Substitutions in a minibinder against UreF

The target was the urease accessory protein UreF, from Pseudomonadota.

Target sequence: MNKFEQNKIVDNGLYYLLSWFSPNYPVGSYAYSHGLEYAVETGIVDNIYHLENWIKDLLFYGTGANDAIFINQTYESILSNNYELFVDIAIMSKSYMPTQEIALESEQQGISFYKVTSATLSSKKFEKLINSIMSYITYPIVVGCAGALINIKKIHLINSYLHAFISNILSAALRIMPVGQTDIQCLLFKFKKDIQTISTNTLSKSLEDIGSSTFMIDWASANHEGQYSRLFRS

Starting binder sequence: MSDEELFERIVKFLKEEERKIPGITDEEAKKVLGSIELAKVKFKKYMAGKHPKRHLKITIFLLRFAATKILEYAAAR

Every structure and binding outcome described here came from computational prediction, and none was measured.

Trial 1. We began with F to W at position 65, in the binder's third helix, where the phenylalanine rested against target S95. The substitution was predicted to strengthen binding, and this design became the parent, the best so far and the basis for the next trial. Tryptophan kept S95 and also reached target K94 and Q100, so its larger ring probably covered surface that had been left open.

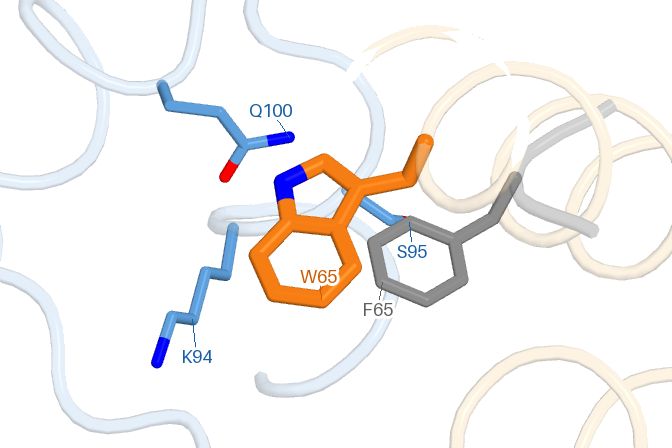
F to W at position 65 beside target K94, S95 and Q100, with the old side chain in gray, the new one in orange and target residues in blue. Only one of the repeated predictions is pictured each time, with dashes for its possible hydrogen bonds; the description keeps to bonds found in a majority of the models.

Trial 2. Next came F to N at position 61, a helical turn away, where the ring lay against target M92, S95, Y96 and F215. The result was a far poorer predicted binder, and we kept the parent. Asparagine retained only M92 and S95, and binder D3, L6 and L56 lost contacts too, despite gains elsewhere. Perhaps a polar amide was costly to bury in this largely hydrophobic patch.

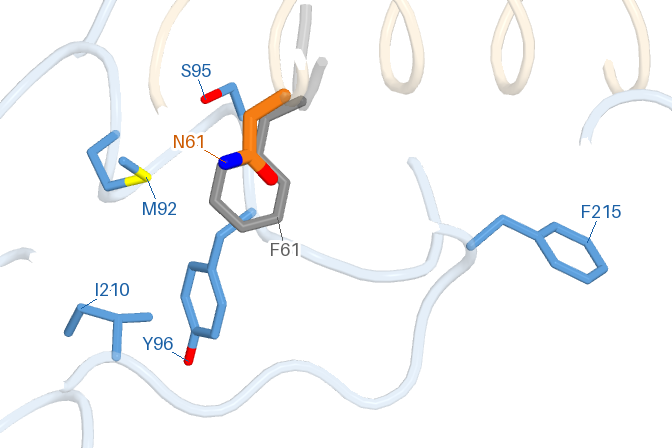
F to N at position 61, with target M92, S95, Y96, I210 and F215.

Trial 3. Farther along the third helix we tried K to Q at position 69. The lysine both touched and hydrogen bonded to target Q100. This substitution was expected to help greatly, and it was carried forward. Glutamine still touched Q100 but made no hydrogen bond to it. Look instead at its neighbors: binder E72 and Y73 now bonded to Q100, and W65 reached target T99. The shorter, neutral side chain may have let them settle around Q100.

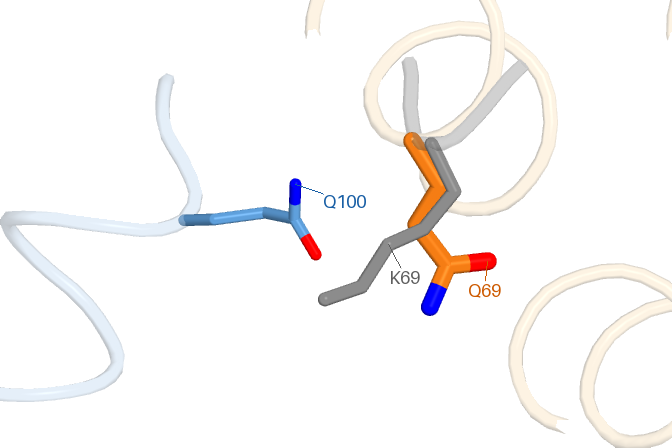
K to Q at position 69, with target Q100.

Trial 4. We then took L to M at position 62, also in the third helix, where leucine sat against target I91 and S95. The design scored far below the parent in predicted binding and was dropped. Methionine held I91 but lost S95, while binder R64 traded its contact with target F215 for a hydrogen bond to S234. Both side chains are hydrophobic, so the branched shape of leucine may have been what mattered.

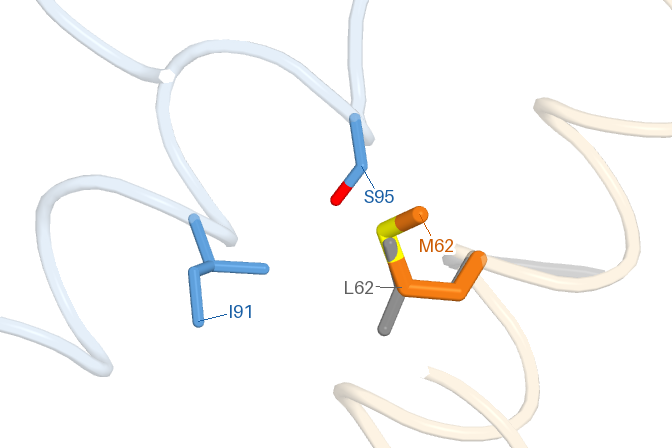
L to M at position 62, with target I91 and S95.

Trial 5. Over in the first helix was L to I at position 6, whose leucine touched target W219, A222 and N223. Predicted binding was about the same, so the parent stayed. Isoleucine kept only W219, and binder W65 picked up target M97. The lost contacts apparently counted for little.

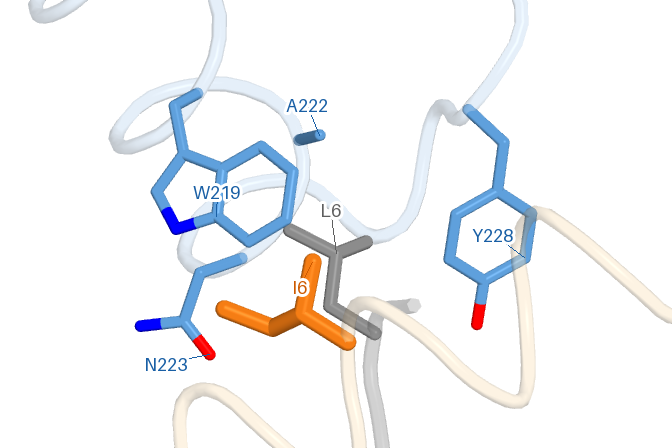
L to I at position 6, with target W219, A222, N223 and Y228.

Trial 6. Now consider F to G at position 61. In this parent, the ring contacted target M92, S95, Y96, I210 and F215. The glycine version was a better predicted binder and became the new parent. Glycine only grazed S95 and Y96, but the binder shifted on the target. Its K57 gained contact with Y96 and I210, along with a backbone hydrogen bond to Y96, while its F13 left target Y228 and its R64 left F215. Removing the side chain plausibly let the helix settle differently, with no amide to bury as there had been with asparagine. That comparison was imperfect, because asparagine was tried before Q69 was present.

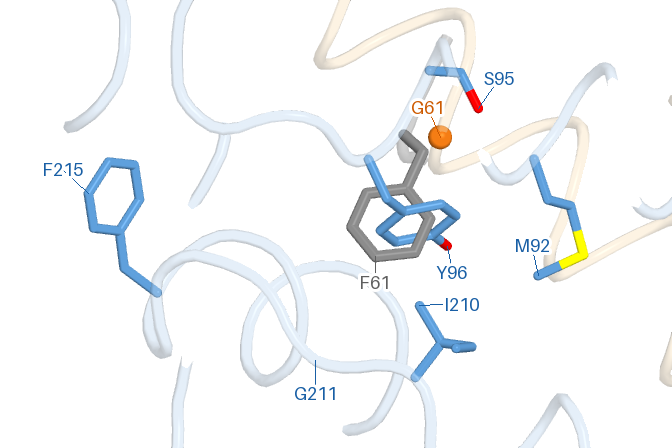
F to G at position 61, with target M92, S95, Y96, I210 and F215.

Trial 7. Next door we tried I to L at position 60, where isoleucine made only glancing contact with target Y96. The substitution was expected neither to help nor to hurt much, and it was not kept. Leucine reached target F232, and binder K50 formed a salt bridge with target E84. New contacts, you will notice, did not guarantee a predicted gain.

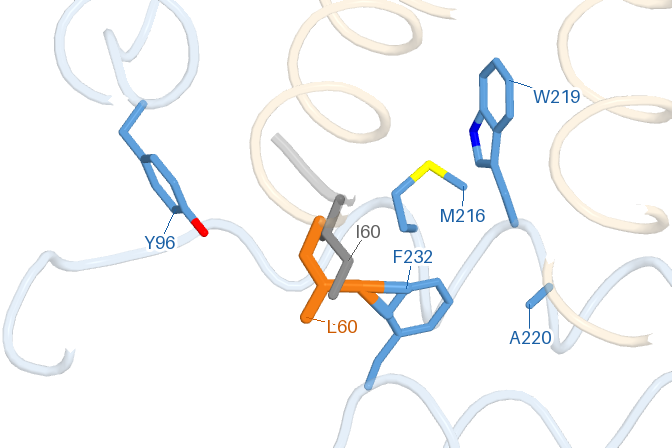
I to L at position 60, with target Y96, M216, W219 and F232.

Trial 8. Near the end of the third helix came E to I at position 72. The glutamate lay against target T99 and Q100, hydrogen bonding to both the backbone and side chain of Q100. This was predicted to weaken binding sharply, and the parent stood. Isoleucine still touched Q100, but its hydrocarbon side chain could not replace those bonds, which likely anchored this end of the helix. Binder W65 also lost target M97 and T99, and L62 lost S95.

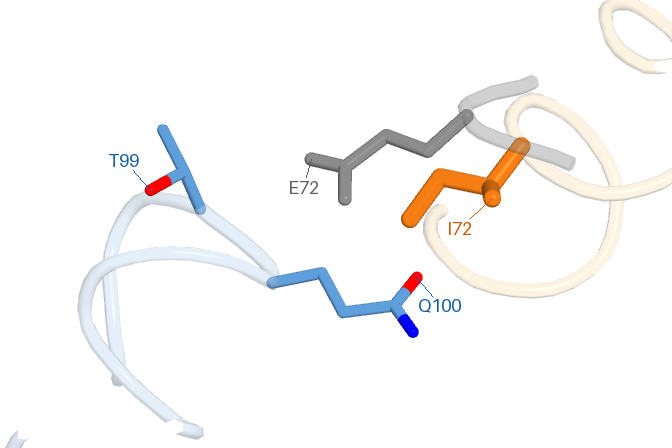
E to I at position 72, with target T99 and Q100.

Trial 9. At the other end of that helix was R to M at position 54. Arginine leaned on target L85 and L207 and formed a salt bridge with D88. The substitution was expected to hurt badly, so we left it behind. Methionine touched all of those residues but had no charge to offer D88, and binder K57 lost its hydrogen bond to the backbone of target E208. Hydrophobic contact alone seemingly could not replace the charge pairing.

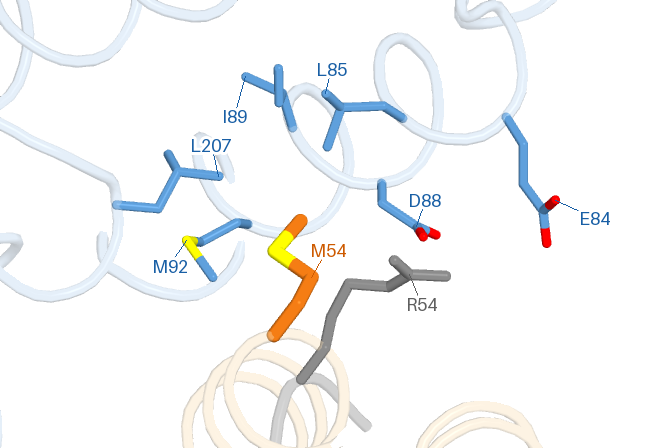
R to M at position 54, with target L85, D88 and L207.

Trial 10. Back in the first helix we tried R to F at position 9, where arginine had no consistent contact with the target. In predicted binding the design scored about level with the parent, which we retained. The ring found target H224, but that contact was probably too peripheral to matter.

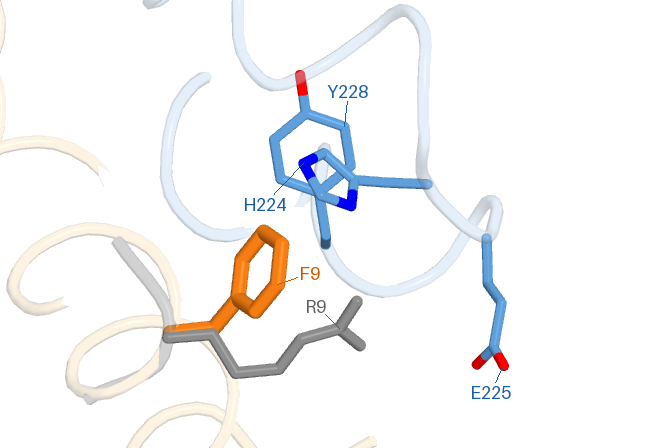
R to F at position 9, with target H224, E225 and Y228.

Trial 11. Then came L to M at position 6, where the leucine by now merely brushed target Y228. Predicted binding hardly moved, and the substitution was not adopted. Methionine settled against target A222 and Y228. Together with the isoleucine result, this suggested a position tolerant of different hydrophobic shapes.

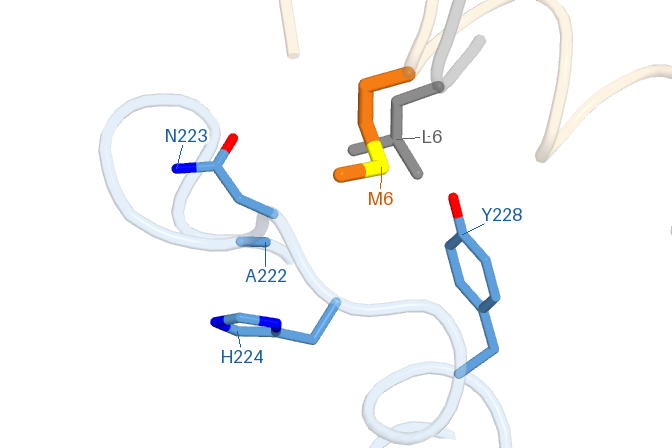
L to M at position 6, with target A222, N223, H224 and Y228.

Trial 12. We turned to W to R at position 65, where tryptophan spread across target S95, M97, T99, Q100 and A103. This made a much poorer predicted binder, and tryptophan stayed. Arginine touched only S95 and K94, bringing its positive charge close to that of the target lysine. The binder shifted, and its R64 lost contact with target Y96 as well as hydrogen bonds to the backbones of S95 and M97. Charge repulsion and the loss of the broad ring probably both contributed.

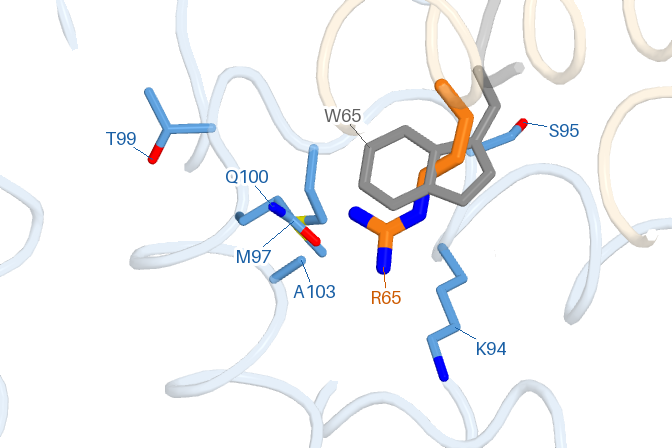
W to R at position 65, with target K94, S95, M97, T99, Q100 and A103.

Trial 13. In the first helix we tried F to Y at position 13, which no longer had a stable contact with the target. Predicted binding was essentially unchanged, as was our choice of parent. Tyrosine found no lasting partner either, so its hydroxyl presumably had nothing to add.

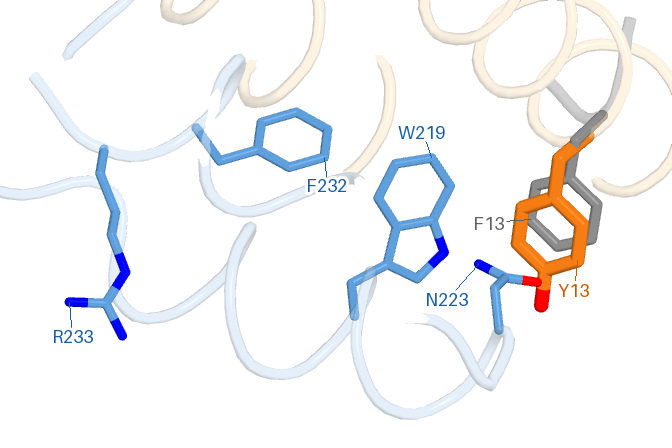
F to Y at position 13, with target W219, N223, F232 and R233.

Trial 14. Near the binder's N terminus came D to E at position 3, where aspartate made no persistent target contact. The design was a comparable predicted binder and was not carried forward. Glutamate kept the charge and added length, yet it too failed to engage the target.

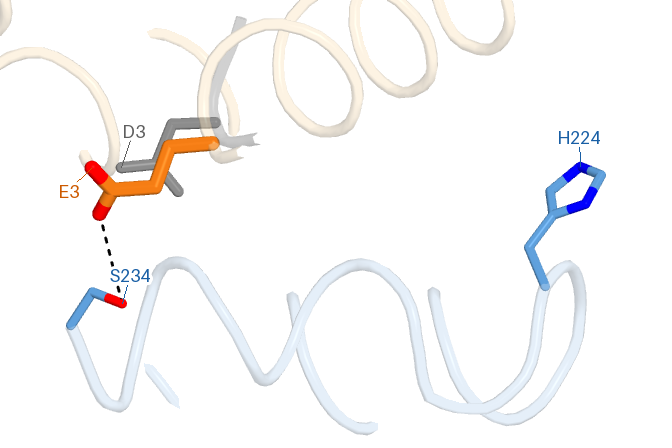
D to E at position 3, with target H224 and S234.

Trial 15. Early in the third helix we tried K to I at position 53, where lysine lightly touched target E208. The substitution was predicted to weaken binding, and we kept the parent. Isoleucine nestled against target E208 and F215, and the binder shifted, with its D3 bonding to target W219 and N223 and its L6 touching W219. However, binder K57 lost its hydrogen bond to the E208 backbone. That loss, or the removal of a positive charge near E208, may have outweighed the gains.

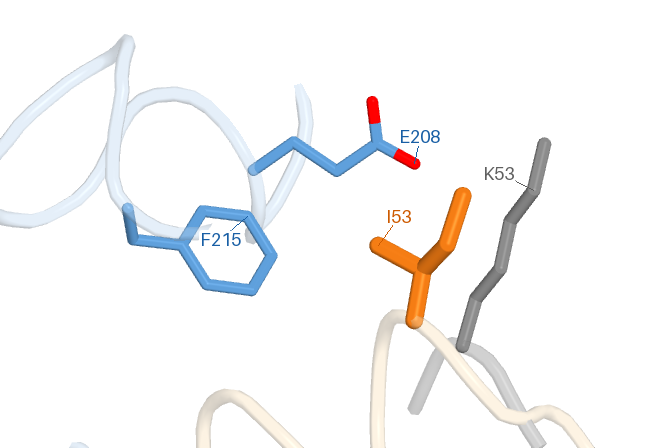
K to I at position 53, with target E208 and F215.

The best design overall was the one from trial 6, combining F to W at position 65, K to Q at position 69 and F to G at position 61. It was a far better predicted binder than the starting design, and its interface was modelled with confidence.

Final binder sequence: MSDEELFERIVKFLKEEERKIPGITDEEAKKVLGSIELAKVKFKKYMAGKHPKRHLKITIGLLRWAATQILEYAAAR

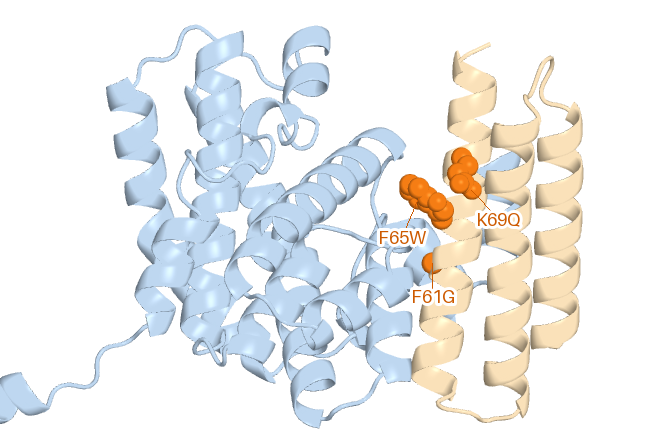
The final complex, with the target in pale blue, the binder in pale orange and side chains that differ from the start as orange spheres.

So what did this target want? The predictions favored an interface carried mainly by the binder's third helix. At one end, they favored a positive R54 paired with target D88, and a K57 bonded to the backbone of target E208 and I210. In the middle, they favored glycine at position 61, a branched leucine at 62 against target I91 and S95, and a broad tryptophan at 65 reaching from S95 to A103. At the far end, they favored neutral Q69, with E72 and Y73 hydrogen bonding to target Q100.

Binder K42 and K45 also paired with target D88 and E84, and R64 bonded to the backbone of target S95 and M97. Like K57 and Y73, however, these were never substituted, so their importance was only inferred.

The predictions argued against hydrophobic replacements for binder K53, R54 or E72, and against asparagine at 61, methionine at 62 or arginine at 65, close to target K94. They were largely indifferent to the substitutions tried at position 60 and in the first helix, even when those added contacts.